# Substitutions in a minibinder against a DsbD N-terminal domain

A loop proline, the first of an adjacent pair, lay at the heart of the modelled binding site, offering its rigid, nonpolar ring to the binder. It belonged to the target, a thiol:disulfide interchange protein DsbD N-terminal domain-containing protein from a Flavobacteriales bacterium. All structures and binding effects described here were predicted by computation rather than measured in a laboratory.

Target sequence: MFAILPLLGLLSVSPDASPASWTFSARTLPNGQVSIELVATLEKGWHLYATELPSDQGPVPTSFRFEPSKAYEVVGKLVEPDPVVGYDINFGMVVRHHSGTPRFELIIDPVAKGPFLVEGEVEYMVCNEKTCLPPVAVPFSIRVTPHAK

Starting sequence of the 89-residue minibinder: GGNAKKALKEFKEFLEEAIEKYGLPKDVAKRIKKAFKKMLKKVEKGGKSLEELIREFFQEFIKILPPEQRRPIAKDFRDVLKVLVAILQ

Predicted structure:
């Protein structure tokens, strides 16, 4: 008989515990500014919440924190897709949320002449029609190489 | 084995501290304790990792809480979950 019922036996380490994943990238714009792109991909039926919500007694909103840096200056404010407004049965209230592949954008103006990092984290919370997961904070570190010319 | 016991102890302490810190009503505290006991039975059955079961606990837990305390306690839960994941590695 097996003395060890599968160690990790199953190797069934859950391949991913989250119905959301993030992609963080930079794209140089024609004018030399840089678009910092923060993109969530949500599994079908799942949503995350907008950065501003109608009530402070509901779910945790999506929030972005950028570490201070002298390598660049922020141009304007974070650009967010138009959220869907609707009733959320999990919280019994009207909320603002995103599904699918919401893309958040921060425009920056490089000050440094060489490569630098845009660092921070996103905090978010996801739910479907039945359940909510705990809030998660995901760090990001985005390499930006300013154009020389 | 031992890491799971440590994580469960830490999680139980978190729940007890949240009840006291936020002055949760007795009926709310009872529902939290009942949900924790239900989770422990699922741990005994096996089939899911402790991390998965704690995440599933959250879906009942957040609905038990008074509305004004959902966000602060959910953020505390996020923080304890980081600790628990570290213990379980």

The binder met the target with its third and fourth helices. Its R55, F58, F77 and L81 gathered around that proline, target P134, while its K75 and R78 formed salt bridges with target E123. Each design was made from the best design so far and compared with it.

## Design 1: K75->H

Introduced into helix 4, K75->H was predicted to be neutral for binding. The lysine had rested against target V60 and paired with target E123. In a shifted pose, histidine still touched the valine and replaced the salt bridge with a hydrogen bond, apparently an adequate exchange. The starting design was retained.

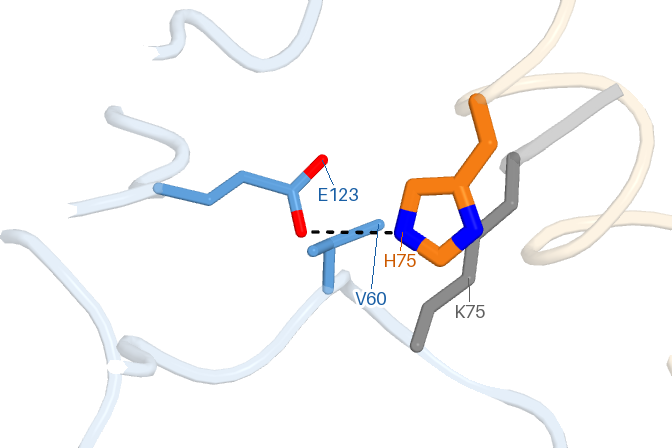
K75->H beside target V60 and E123, with the old side chain gray, the new one orange and target residues blue. Here and below, any dashes link polar atoms that lie close in one sampled model; the description keeps to bonds found in a majority of the models.

## Design 2: F58->Y and K75->P

Relative to the starting design, F58->Y with K75->P made the predicted interaction much weaker. Binder F58, in helix 3, had nestled against target M125 and the loop from C132 to P135, but the variant could not be placed reliably. Tyrosine may have pushed a hydroxyl into a nonpolar patch, or proline may have distorted helix 4 while removing a salt bridge. Neither was kept.

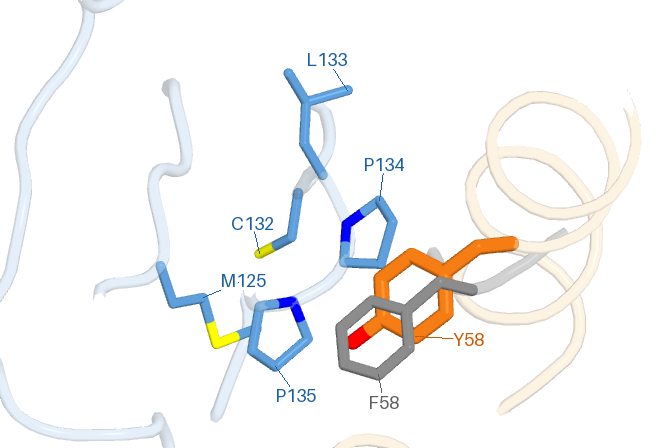
F58->Y with target M125 and C132 through P135.

## Design 3: I62->V and R71->L

Carrying I62->V and R71->L, the binder was expected to bind far more weakly. Its I62 had touched target F91, and its R71 had hydrogen-bonded to the target backbone at S55 and P59. No dependable model of the new complex emerged. Valine has less reach and a leucine side chain cannot donate hydrogen bonds, so either could have contributed. Both were discarded.

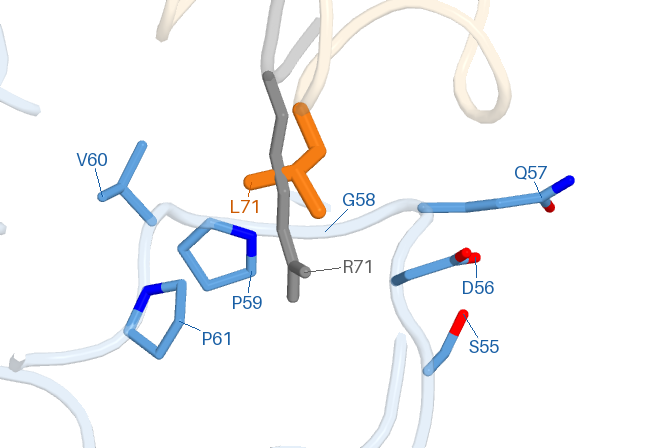
R71->L alongside the target loop from S55 to P61.

## Design 4: K63->L

In helix 3, K63->L was a neutral change for computed binding. A hydrogen bond to the backbone of target K130 gave way to nonpolar contact with target F91. Elsewhere, binder Q59 gained a hydrogen bond to the backbone of target C132, and binder K75 left target V60. Gains and losses may have cancelled, and the lysine stayed.

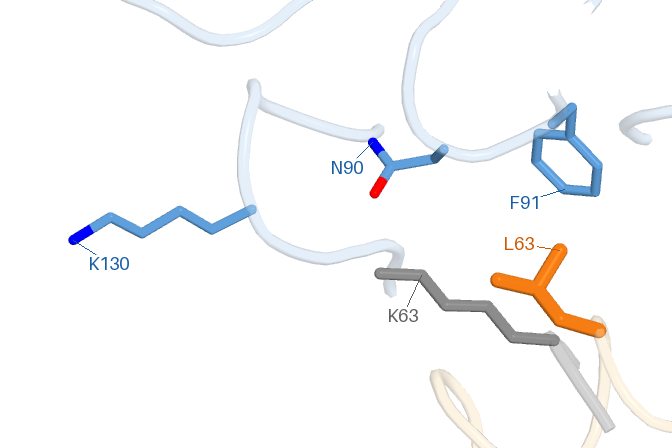
K63->L near target N90, F91 and K130.

## Design 5: K75->R

Compared with the starting design, K75->R strengthened the predicted interaction. Arginine preserved the salt bridge to target E123 and lay against that glutamate, whereas lysine had lain against target V60. Its broad guanidinium group may have suited the carboxylate better. Binder R70 also gained a hydrogen bond to the backbone of target Q57. This became the best design so far.

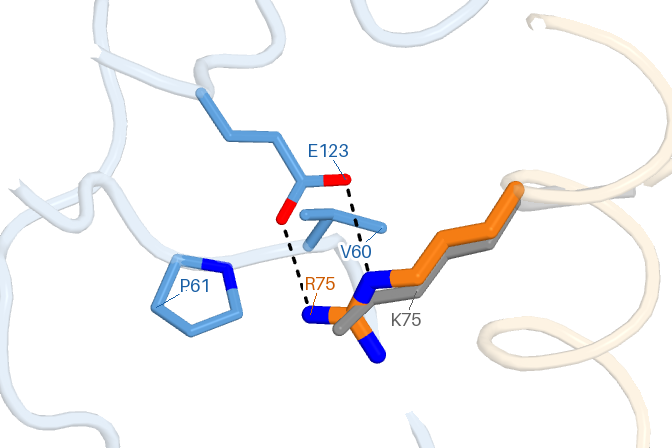
K75->R with target V60, P61 and E123.

## Design 6: R71->G and A74->E

With R71->G and A74->E in helix 4, the binder formed a weaker modelled interaction. Its R71 had held the target loop between S55 and P61, and its A74 had touched target P135. The variant adopted a different pose in which neither new residue made a lasting contact. Losing the loop contacts and placing charge beside proline were both plausible causes. The pair was dropped.

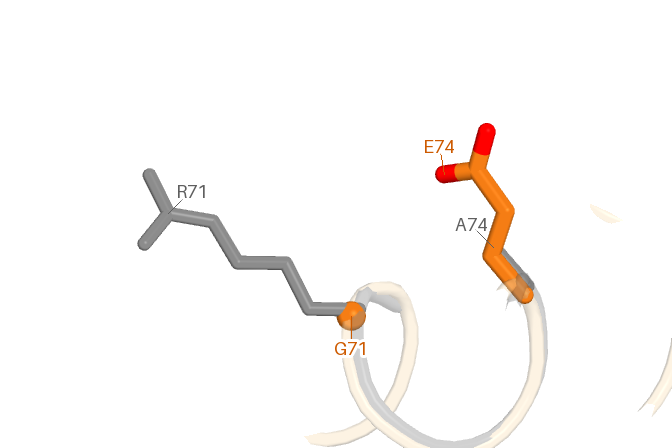
R71->G and A74->E, with the old binder laid onto the new pose.

## Design 7: P67->S and R71->L

Introduced together, P67->S and R71->L were a large setback for predicted binding. Binder P67, in helix 4, had leaned on target Q57, within the loop held by binder R71. The new arrangement was too uncertain to interpret. The recurrence of leucine from design 3 suggested that the loop needed a hydrogen-bond donor, although R71->L was never tested alone. Neither substitution was adopted.

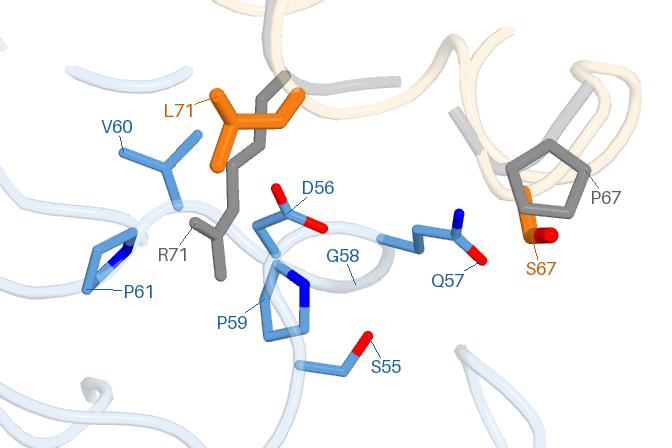
R71->L and P67->S beside target S55 through P61.

## Design 8: R75->F

Relative to the best design so far, R75->F made the computed interaction far weaker. The variant had no trustworthy placement on the target. Lysine, histidine and arginine had all offered target E123 a polar partner, and phenylalanine's inability to do so was a likely explanation. Arginine was retained.

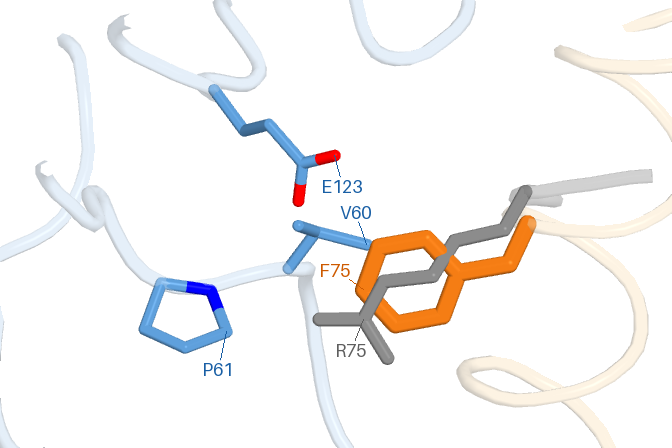
R75->F near target V60, P61 and E123.

## Design 9: R55->F and A74->M

Carrying R55->F and A74->M, the binder was predicted to bind more strongly. Its R55, in helix 3, had by then no consistent partner, whereas phenylalanine reached target L11 and P134. Alanine had touched only target P135, while methionine extended to target P59, V60, F91 and M125 as well.

The pose shifted, bringing binder Q59 against target C132 and taking binder R71 off target V60. Fuller coverage of nonpolar surface probably explained the gain, though neither substitution could be credited separately. Both were carried forward.

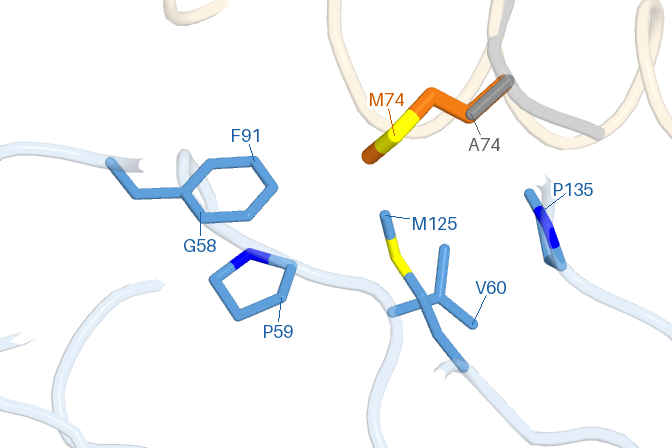
A74->M among target P59, V60, F91, M125 and P135.

## Design 10: Q59->Y

Introduced into helix 3, Q59->Y improved predicted binding. Glutamine had hydrogen-bonded to target T131 and the backbone of C132. Tyrosine stayed in contact with both, spread onto target K130 and N90, and made its hydrogen bond to N90 instead. Binder K63 also gained a bond to that asparagine's backbone. The hydroxyl-tipped ring seemed well suited to spanning two target loops, and this became the best design so far.

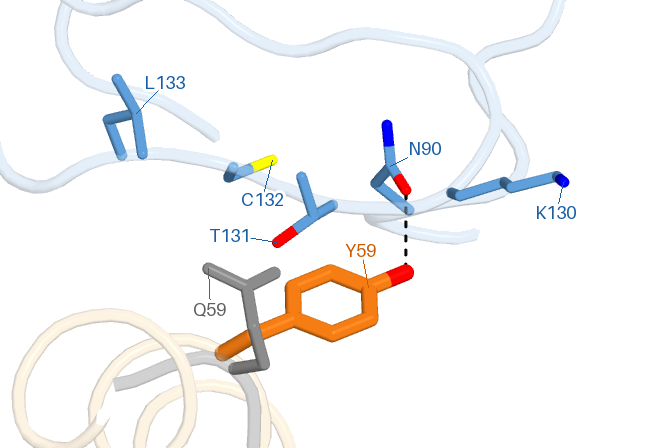
Q59->Y with target N90 and K130 through L133.

## Design 11: Y59->R

Against that design, Y59->R greatly weakened the modelled interaction. Arginine touched only target T131, and the hydrogen bonds from binder positions 59 and 63 to target N90 disappeared. A long, flexible side chain apparently could not replace the ring's bridge between the loops. Tyrosine stayed.

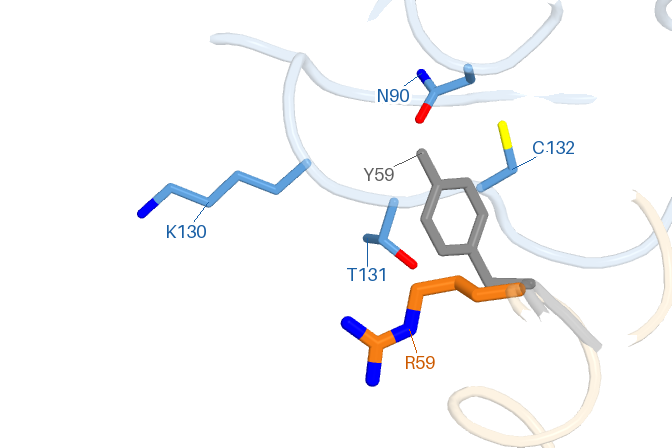
Y59->R beside target N90, K130, T131 and C132.

## Design 12: R70->Q

Bearing R70->Q in helix 4, the binder formed a much weaker predicted interaction. Arginine had hydrogen-bonded to the backbone of target Q57, whereas glutamine settled against target F91. However, binder R71 gained bonds to the target backbone at D56 and Q57, and binder V85 met target L8. The contacts therefore did not explain so large a loss. Arginine was kept.

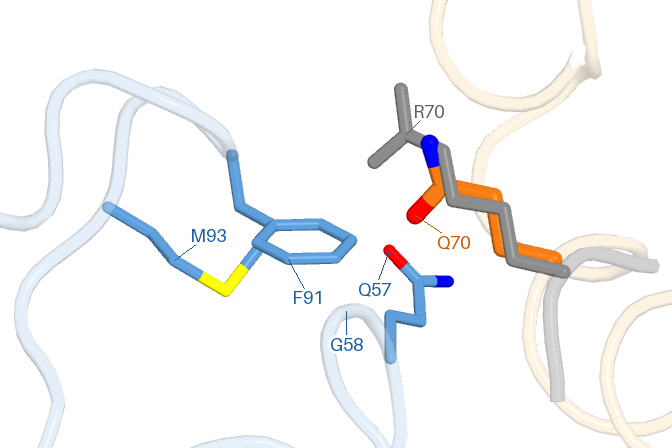
R70->Q near target Q57, G58, F91 and M93.

## Design 13: R78->F

Placed in helix 4, R78->F was a severe setback for computed binding. Arginine had combined a salt bridge to target E123 with packing against target P135 and V136. The variant gave no reliable complex, so loss of the charge pair was a reasonable explanation but only an inference. The substitution was rejected.

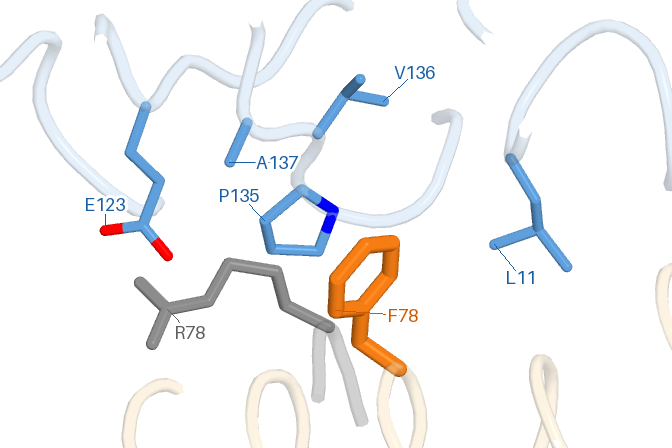
R78->F with target L11, E123, P135, V136 and A137.

## Design 14: E51->R

Relative to the best design so far, E51->R made the predicted interaction neither stronger nor weaker. This helix 3 glutamate had contacted target S12 and V13, hydrogen-bonding to the latter's backbone. Arginine merely grazed target V13, S14 and P15. Tolerance of a charge reversal suggested that these contacts contributed little. Glutamate remained.

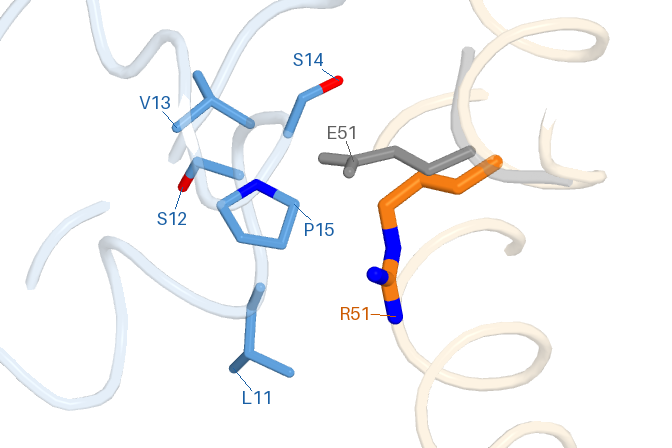
E51->R alongside target L11 through P15.

## Design 15: R71->Q

Carrying R71->Q, the binder roughly matched the best design so far in expected binding. Arginine had bonded to the target backbone at S55 and P59, and glutamine did so at D56 and P59. Binder F55 and R70 also picked up target L8 and F91, respectively. Read alongside the leucine and glycine variants, this suggested that hydrogen bonding mattered more here than charge. Glutamine was not carried forward.

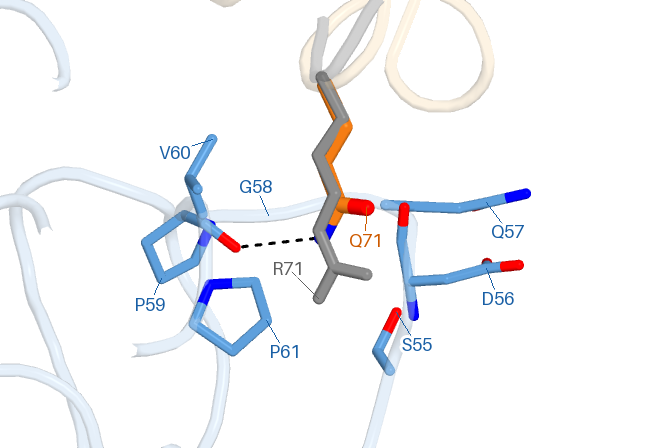
R71->Q beside the target loop from S55 to P61.

## Design 16: R78->W

Introduced into this binder, R78->W was a major setback for predicted binding. Tryptophan preserved the contacts with target P135 and V136 and added target L11, but lost the salt bridge to target E123. As with phenylalanine, aromatic bulk seemed a poor exchange for charge. Arginine was retained.

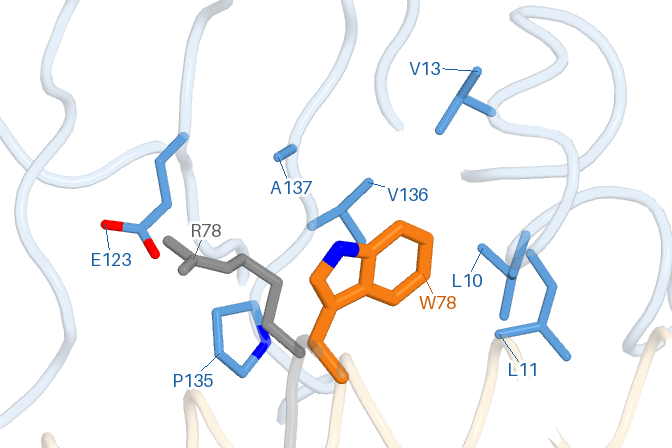
R78->W among target L11, E123, P135 and V136.

## Design 17: L81->F

Compared with the best design so far, L81->F left the modelled interaction about as strong. Leucine, in helix 4, had rested on target P134, while phenylalanine found no persistent partner. That contact thus appeared dispensable, perhaps because binder F55, F58 and F77 had also covered the proline. Leucine stayed.

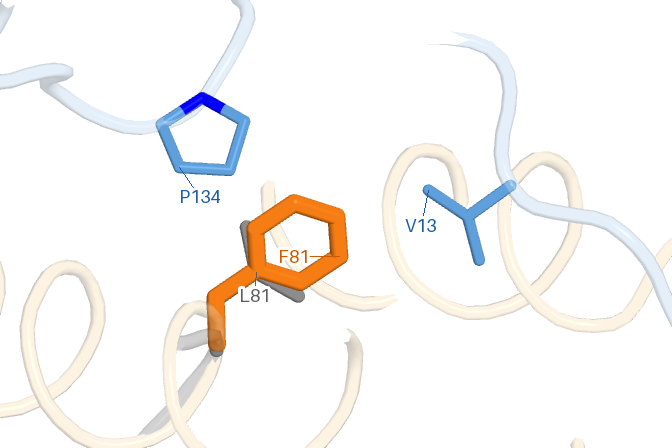
L81->F near target V13 and P134.

## Design 18: F58->W and R75->F

With F58->W and R75->F, the binder was predicted to bind far more weakly. Its position was uncertain, leaving no new contacts to examine. Tryptophan might have crowded the patch around target M125 and P134. However, R75->F, which removed a salt bridge to target E123, had already been damaging alone, so little could be concluded about tryptophan. Both were discarded.

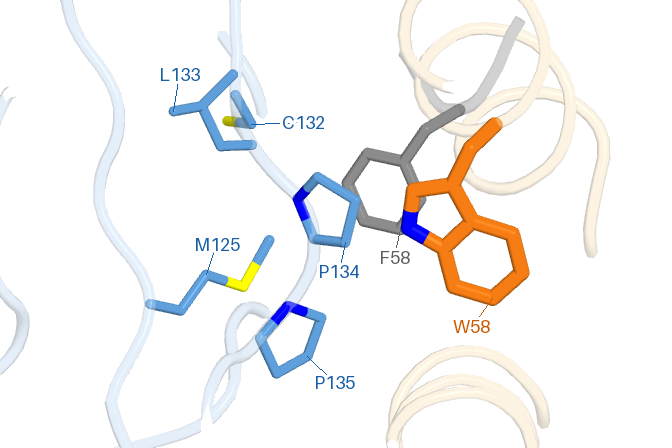
F58->W with target M125 and C132 through P135, the variant laid onto the earlier design's pose.

## Design 19: F55->V and F58->L

Made together, F55->V and F58->L were a large setback for computed binding. Both rings had lain against target L133 and P134, with binder F58 also reaching target M125, C132 and P135. No convincing pose was found for the variant. The smaller side chains may have left this surface poorly covered, although their effects could not be separated. Neither was kept.

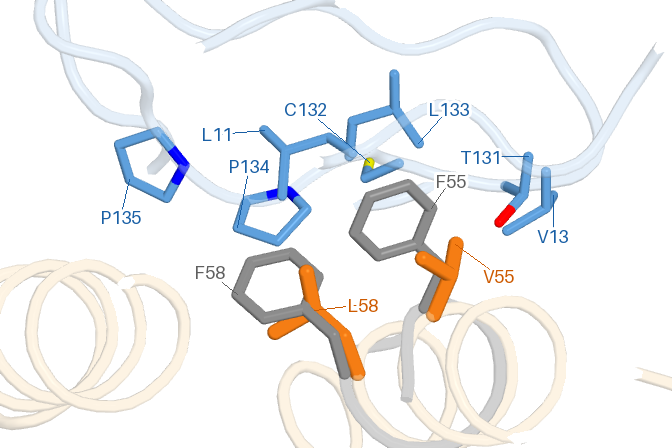
F58->L and F55->V near target L11, V13 and T131 through P135.

## What the target wanted from a binder

The best design overall was design 10, which carried R55->F, Q59->Y, A74->M and K75->R. It was predicted to bind far better than the starting design, and its interface was modelled with confidence.

Final sequence: GGNAKKALKEFKEFLEEAIEKYGLPKDVAKRIKKAFKKMLKKVEKGGKSLEELIFEFFYEFIKILPPEQRRPIMRDFRDVLKVLVAILQ

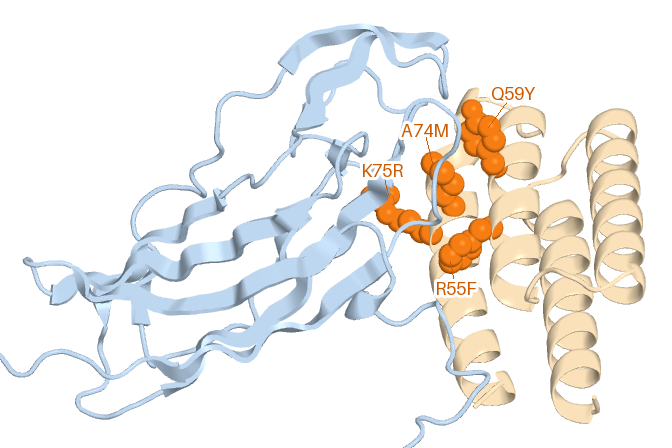
The final complex, with the target pale blue, the binder pale orange and the side chains that differ from the start as orange spheres.

The predictions favored a well-filled nonpolar center around target M125, L133, P134 and P135, supplied by binder F55, F58, M74 and F77. The evidence for positions 55, 58 and 74 came from paired substitutions, and that for position 77 from contacts alone. Beside this center, tyrosine was preferred at binder position 59, where it linked target N90 to the loop from K130 to C132.

The favored polar contacts came from arginines at binder positions 75 and 78, facing target E123, and from hydrogen-bond donors facing the backbone of the target loop from S55 to P59. There, binder position 70 favored arginine over glutamine, while position 71 accepted either. Binder positions 51, 63 and 81 each tolerated the one alternative tried.

The predictions argued against aromatic replacements for the arginines facing target E123, and against arginine at binder position 59. Less directly, they discouraged removing the hydrogen-bond donor at binder position 71, putting proline in the middle of helix 4, or altering the central phenylalanines.